# Mutating a minibinder against a tail tube protein

The target is a tail tube protein from a viral metagenome, or possibly one domain of it: MYDGEQLKYGQVSGGEGGFSVVVAADQTIPAASGKFVKRTGASTATVTLMGAGDTEPMGHLEIEEVTDTSTDGTEVRKCVDDLTAVFRIPINGGTFYEYMKGKKCDLSIASTIQGAALNSTADGVVIIVEGDETNSKWVDVRLNPAKMAQVATA

The starting design is an 81-residue helical minibinder: SLEEEARRAEGARLLRAALREIVESPGLTKEELREILLSYHNRIMEVSDDYANSPEYFAIMDRLYEAADADEMRAVARENL

Computed backbone of the complex, before any changes:
């Protein structure tokens, strides 16, 4: 990942189980952004980027970036919902400390960049697995099973 | 449930034990105090995931980790006993 290339955000380990989704119109999701998505609305098939206050993630898009969607249905992408998958996203709030491994946190959007809000847990949609101990620029997170398939066995 | 409340109470007890140990360890560096704190944190997570992910827990842990030196870390710990 750091072998002379730009720091890349996205899946860093784990399984790639998922399904196809349609990205909603008017989405721009930069390469450096996390790409966790929610259903745009209760009766729509499209997904949109999750921000603060959003719960029930569909998964994380398997794509380097979404440059601009002007019309629903122009972007069909794989959405990874594998609970073993680990994704690197930027930090939008707080400082990563080693005690945060295993901690839940929220997502937020700042200037089109979805990232971790480390000390916000009202949504609790991801679980921190690792983090940038040197520069506090990124965390590696997993989907919180309780927020996805809340009663997967029921 | 009563089990969840008991686990949460044990988590809080472990945090207080960590704070007490920090206060009662003169001469340790900030890094050494952080090692003590991390050891307790791991135990707290094992006993109560709910407590370890609570806002009140984060507030204390962040202040302890933000401390500039061991004396400040002990002061923060003392304030929260």
């Amino acid at each position: 990942m750091y072998d002379g290339e730009q720091l890349k955000y996205g899946q860093v380990s784990g399984g790639e189980g998922g399904f196809s989704v349609v990205v909603a119109a008017d989405q721009t999701i930069p390469a450096a952004s996390g790409k966790f998505v929610k259903r745009t609305g209760a009766s729509t098939a499209t997904v949109t980027l999750m921000g603060a206050g959003d719960t029930e993630p569909m998964g994380h898009l398997e794509i380097e970036e979404v440059t601009d969607t002007s019309t629903d249905g122009t972007e069909v992408r794989k959405c990874v919902d594998d609970l073993t998958a680990v994704f690197r996203i930027p930090i939008n709030g707080g400082t990563f400390y080693e005690y945060m491994k295993g901690k839940k946190c929220d997502l937020s959007i700042a200037s089109t960049i979805q990232g971790a809000a480390l000390n916000s847990t009202a949504d609790g949609v991801v679980i921190i697995v690792e983090g940038d101990e040197t520069n506090s620029k990124w965390v590696d997170v997993r989907l919180n099973p309780a927020k996805m398939a809340q009663v997967a066995t029921a | 449930s009563l089990e969840e409340e008991a686990r949460r109470a044990e988590g809080a007890r472990l945090l207080r034990a960590a704070l007490r140990e920090i206060v009662e360890s003169p001469g340790l560096t900030k890094e050494e105090l952080r090692e003590i704190l991390l050891s307790y944190h791991n135990r707290i997570m094992e006993v109560s995931d709910d407590y370890a992910n609570s806002p009140e827990y984060f507030a204390i842990m962040d202040r302890l980790y933000e401390a500039a030196d061991a004396d400040e870390m002990r002061a923060v710990a003392r304030e929260n006993l």

The target site runs from loop residue Tyr97 through a short helix (Glu98, Tyr99, Met100) and Lys101 into a strand (Gly102, Lys103, Lys104), and includes loop residues Asn119, Thr121 and Glu133. All structures and outcomes here are computational predictions, not measurements. Each step mutates the best binder so far, called the incumbent, and is judged against it.

## Step 1: Met61Tyr

Q: Binder Met61, in helix 4, packs against target Tyr99. Is Met61Tyr predicted to raise, lower or preserve binding?

A: Lower it. The variant has no reliable pose. A rigid ring may not fit where flexible methionine does.

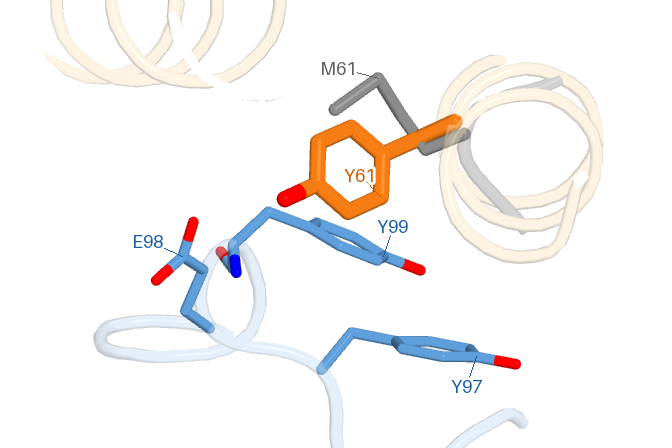
Met61Tyr overlaid on the earlier pose near target Tyr97, Glu98 and Tyr99, with the old side chain gray, the new one orange and target residues blue. Only one of the repeated predictions is pictured each time, with dashes for its possible hydrogen bonds; the discussion ignores those that don't recur across predictions.

## Step 2: Asp49Ser and Asn53Lys

Q: In binder helix 3, Asp49 forms a salt bridge with target Lys104. Asn53 touches target Lys103 and Lys104 and hydrogen-bonds to the latter's backbone. Would Asp49Ser with Asn53Lys be expected to raise or lower binding?

A: Lower it, most likely. Placement becomes uncertain. Removing a negative charge and adding a positive one beside the target's lysines is plausibly unfavorable, though neither mutation is tested alone.

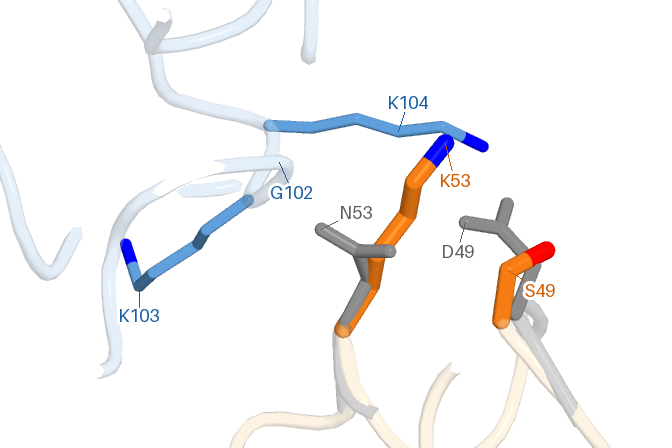
Asp49Ser and Asn53Lys overlaid on the earlier pose near target Gly102, Lys103 and Lys104.

## Step 3: Asn53Tyr

Q: Binder Asn53 still lies against target Lys103 and Lys104. Is Asn53Tyr a predicted gain-of-affinity mutation?

A: Yes, modelled affinity improves, and this variant becomes the incumbent. Tyr53 keeps those contacts and the backbone hydrogen bond while reaching target Thr121. Binder Met45 also comes to rest on target Lys103. A longer, uncharged side chain probably covers this patch better.

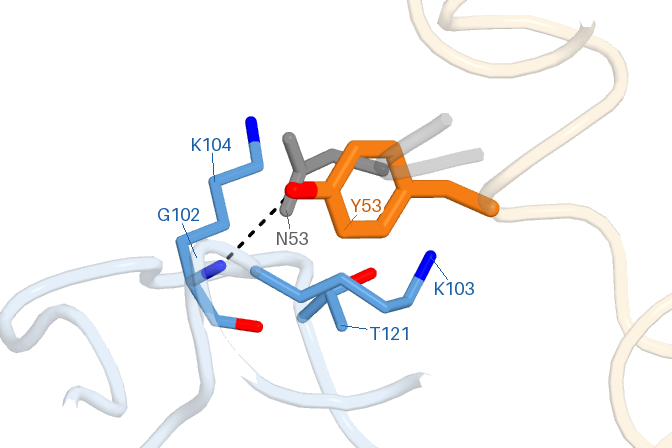
Asn53Tyr with target Gly102, Lys103, Lys104 and Thr121.

## Step 4: Asp62Val

Q: Binder Asp62, in helix 4, touches target Tyr97 and hydrogen-bonds to target Tyr99 and Asn119. Is Asp62Val predicted to give a better, worse or equivalent binder?

A: A much worse binder, with no dependable docking. Valine's side chain cannot hydrogen-bond, so it probably leaves those polar partners unsatisfied.

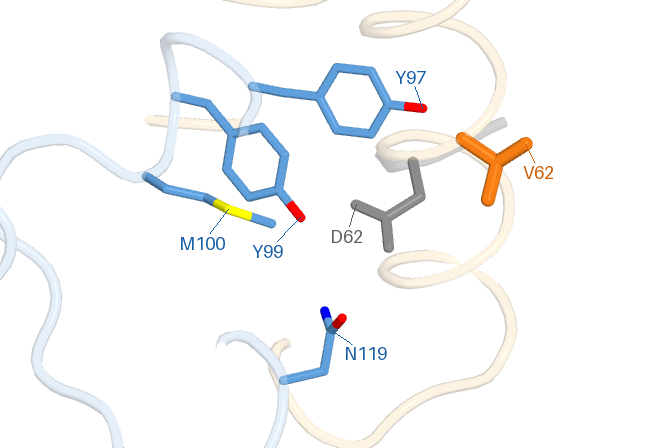
Asp62Val overlaid on the earlier pose near target Tyr97, Tyr99, Met100 and Asn119.

## Step 5: Glu66Phe

Q: Binder Glu66, in helix 4, packs against target Tyr97 and hydrogen-bonds to it. Does Glu66Phe raise, lower or preserve computed binding?

A: It lowers it sharply, and the binder's position is unresolved. An aromatic partner for tyrosine is apparently no substitute for glutamate's flexible, polar side chain.

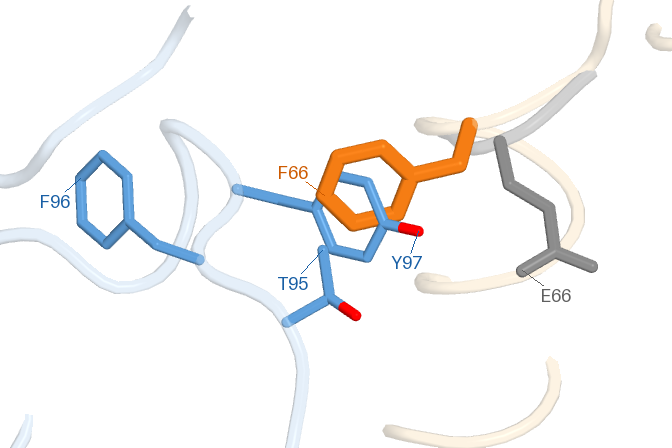
Glu66Phe overlaid on the earlier pose near target Thr95, Phe96 and Tyr97.

## Step 6: Leu38Thr

Q: Binder Leu38, in helix 2, rests on target Tyr99. Relative to the incumbent, would Leu38Thr be expected to raise or lower binding?

A: Lower it, and by a lot. No trustworthy pose emerges. Threonine is shorter, more polar and less suited to a helix, so it likely covers the ring poorly.

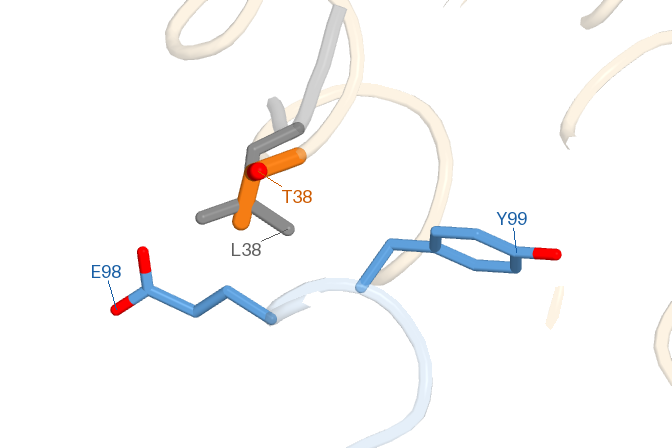
Leu38Thr with target Glu98 and Tyr99.

## Step 7: His41Asn

Q: Binder His41, in helix 2, packs against target Tyr99 and hydrogen-bonds to its backbone. Is His41Asn a gain-of-affinity mutation in the model?

A: Yes, predicted affinity improves, and Asn41 joins Tyr53 in the incumbent. It retains both interactions and adds a hydrogen bond to target Lys103. The compact amide can donate and accept at once, which probably lets it link the target's helix and strand.

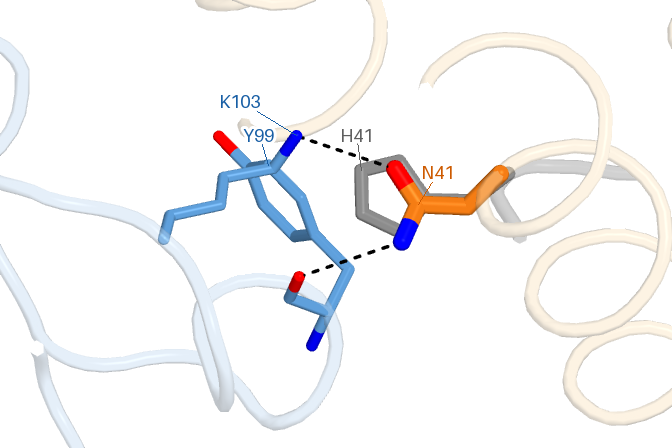
His41Asn with target Tyr99 and Lys103.

## Step 8: Leu38Ser

Q: Binder Leu38 now touches both Glu98 and Tyr99 of the target. Evaluate Leu38Ser: is the predicted binder better, worse or equivalent?

A: Worse. Ser38 makes no lasting contact with the target, presumably because it is too short to fill leucine's space.

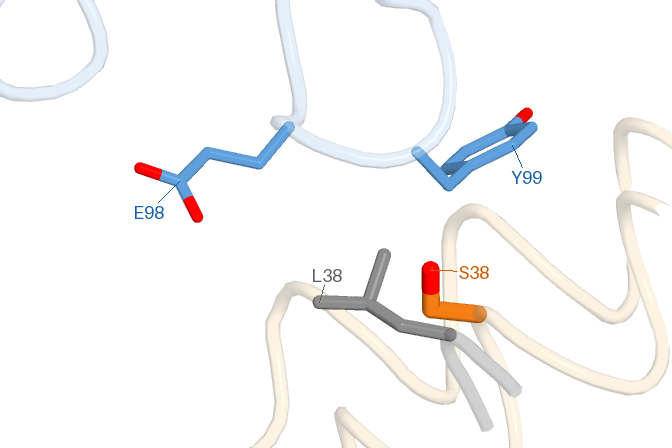
Leu38Ser with target Glu98 and Tyr99.

## Step 9: Ala52Leu

Q: Binder Ala52, in helix 3, hydrogen-bonds through its backbone to target Lys103. Is Ala52Leu predicted to raise, lower or preserve binding?

A: Lower it greatly. Leu52 keeps the bond and adds packing against Lys103, but binder Met45 loses that lysine and binder Glu66 loses target Tyr97. The added bulk may shift the binder, costing more than the local contact earns.

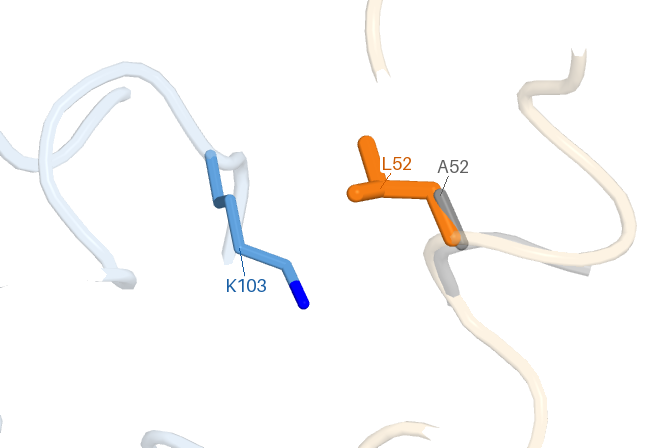
Ala52Leu with target Lys103.

## Step 10: Asp62Gln and Tyr65Arg

Q: Binder Asp62 hydrogen-bonds to target Tyr99 and Asn119, while binder Tyr65, also in helix 4, packs against target Tyr97 and Tyr99. Would Asp62Gln with Tyr65Arg be expected to raise or lower binding?

A: Lower it substantially. The complex cannot be modelled with confidence. Glutamine may be too long for aspartate's bonds, and arginine may replace the ring poorly, but their effects cannot be separated.

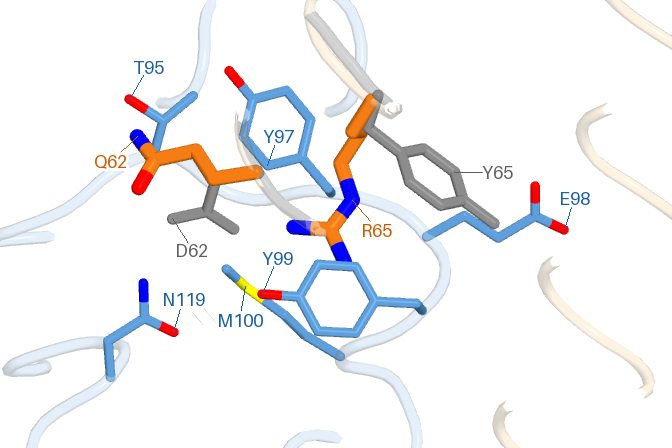
Asp62Gln and Tyr65Arg overlaid on the earlier pose near target Tyr97, Tyr99 and Asn119.

## Step 11: Phe58Ser

Q: Binder Phe58, in helix 4, packs against target Tyr99, Asn119 and Thr121. Is Phe58Ser a predicted gain-of-affinity mutation?

A: No, it reduces modelled affinity. Ser58 only grazes Tyr99 and Asn119, so losing the ring probably leaves a gap between the target's helix and loop.

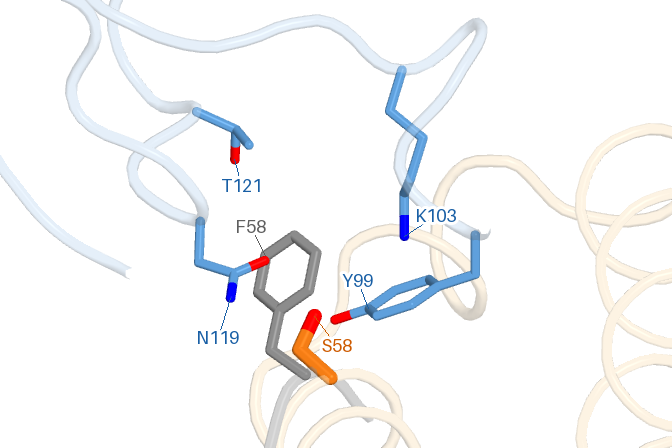
Phe58Ser with target Tyr99, Lys103, Asn119 and Thr121.

## Step 12: Leu38Ile

Q: Leu38Ile replaces the binder leucine that lies against target Glu98 and Tyr99 with its isomer. Is the predicted binder better, worse or equivalent?

A: Worse. Ile38 keeps Glu98 but loses Tyr99. Shape evidently matters as well as hydrophobicity: branching nearer the backbone may keep isoleucine from reaching the ring.

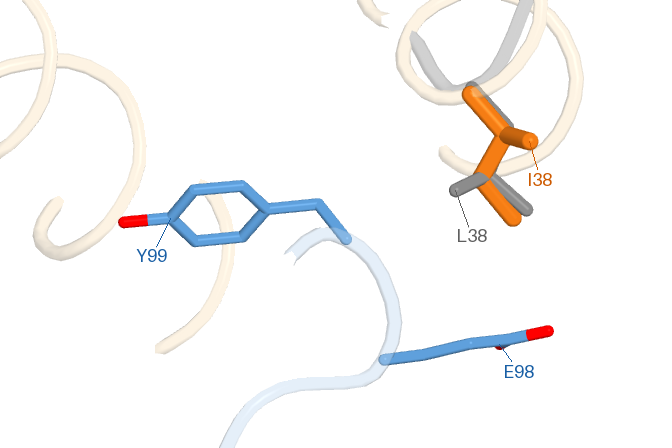
Leu38Ile with target Glu98 and Tyr99.

## Step 13: Met45Tyr

Q: Binder Met45, in helix 2, leans on target Lys103. Does Met45Tyr raise, lower or preserve computed binding?

A: It roughly preserves it, and the incumbent keeps Met45. Tyr45 only brushes Lys103, which suggests that close packing here contributes little.

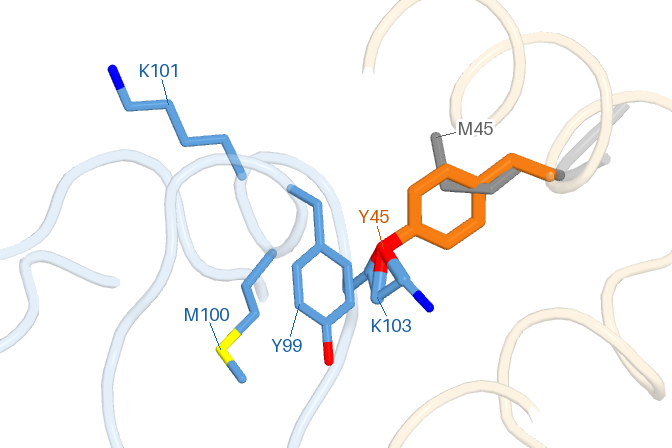
Met45Tyr with target Tyr99, Met100, Lys101 and Lys103.

## Step 14: Glu66Gly

Q: In the current incumbent, binder Glu66 packs against target Tyr97 without a hydrogen bond. Would Glu66Gly be expected to raise or lower binding?

A: Lower it markedly, leaving the pose in doubt. Glycine removes the packing and may loosen helix 4. Since phenylalanine also fares badly, glutamate's combination of reach and polarity probably matters.

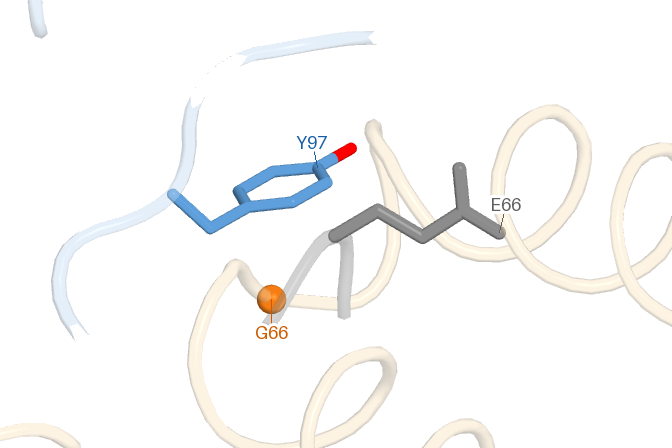
Glu66Gly overlaid on the earlier pose near target Tyr97.

## Step 15: Asn41Arg and Met61Val

Q: Binder Asn41 hydrogen-bonds to target Lys103 and the Tyr99 backbone, and both it and binder Met61 pack against Tyr99. Is Asn41Arg with Met61Val a predicted gain in affinity?

A: No, modelled affinity falls steeply, and no convincing pose remains. Arginine may crowd the site or repel Lys103, while valine may fall short of Tyr99. Either could be responsible.

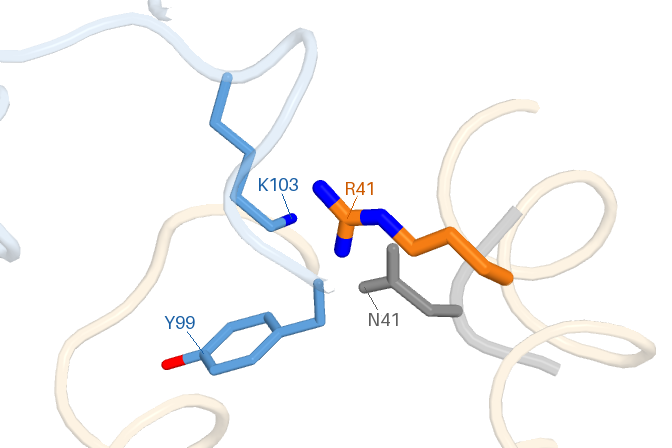
Asn41Arg overlaid on the earlier pose near target Tyr99 and Lys103.

## Step 16: Asn41Gly and Met61Val

Q: Asn41Gly with Met61Val changes the same binder residues beside target Tyr99. Is the predicted binder better, worse or equivalent?

A: Far worse, again without a settled placement. Glycine cannot supply asparagine's side-chain hydrogen bonds, but Met61Val appears in both this step and the previous one and could explain both losses.

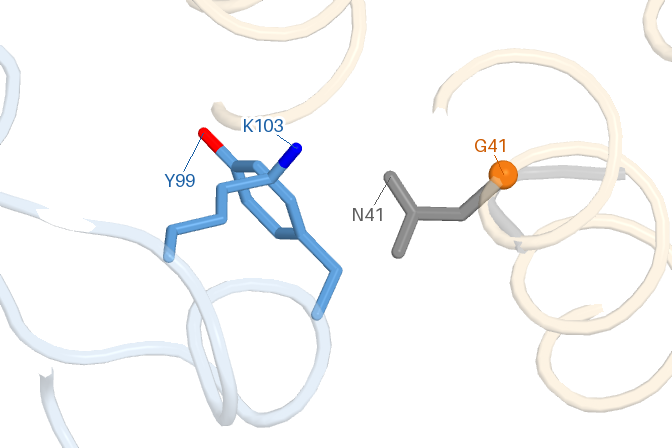
Asn41Gly overlaid on the earlier pose near target Tyr99 and Lys103.

## Step 17: Tyr53Gln and Tyr65Phe

Q: Binder Tyr53 touches target Lys103, Lys104 and Thr121 and hydrogen-bonds to the Lys104 backbone. Binder Tyr65 packs against target Tyr97 and Tyr99. Is Tyr53Gln with Tyr65Phe predicted to raise, lower or preserve binding?

A: Raise it, and this variant becomes the incumbent. Gln53 keeps those interactions and adds a hydrogen bond from its own backbone to Thr121, while Phe65 still contacts both tyrosines. Binder Asp49 regains its salt bridge with Lys104 and binder Tyr57 meets Lys103, although binder Ala52 loses its bond to Lys103. Slimmer glutamine may seat helix 3 better, but neither mutation can be credited alone.

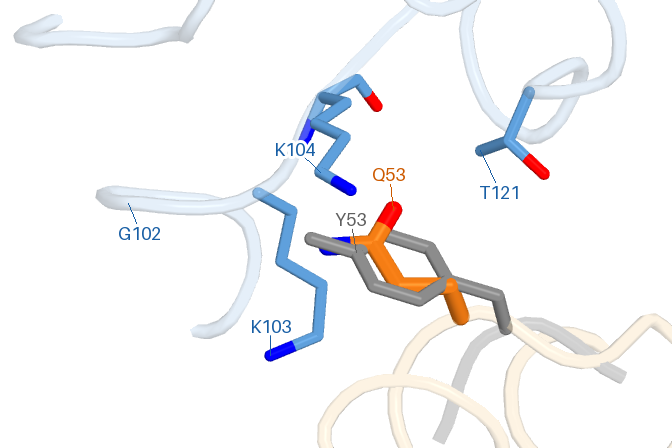
Tyr53Gln with target Gly102, Lys103, Lys104 and Thr121.

## The resulting design

The best design carries His41Asn, Asn53Gln and Tyr65Phe. It has a confidently modelled interface and is predicted to bind far better than the starting design.

Its sequence is: SLEEEARRAEGARLLRAALREIVESPGLTKEELREILLSYNNRIMEVSDDYAQSPEYFAIMDRLFEAADADEMRAVARENL

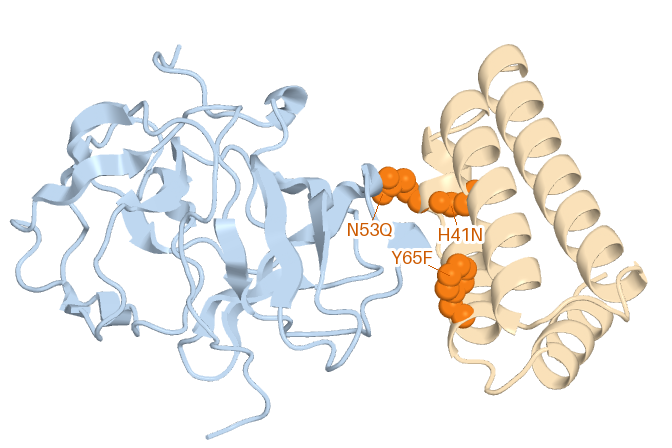
The whole final complex, with the target pale blue, the binder pale orange and side chains that differ from the start as orange spheres.

## What this target wants

The predictions favor a close-fitting nonpolar surround for target Tyr99, made of binder Leu38, Phe58, Met61 and an aromatic ring at 65. Polar residues complete it: Asn41 bonds to the target's Tyr99 backbone and Lys103, Asp62 bonds to target Tyr99 and Asn119, and Glu66 lies against target Tyr97.

Along the target's lysine-bearing strand, they favor small Ala52 and an uncharged hydrogen-bonding residue at binder position 53, long enough to reach target Thr121. Binder position 45 accepts methionine or tyrosine. Salt bridges join binder Asp49 to target Lys104, and binder Arg34 to target Glu98 and Glu133, though neither binder residue is mutated alone.

The predictions disfavor shortening or reshaping Leu38, stripping the ring from Phe58, adding bulk at 52 or 61, and replacing Asp62 with valine or Glu66 with phenylalanine or glycine. Positive charges near the target's lysines also look risky, although that evidence comes only from paired mutations.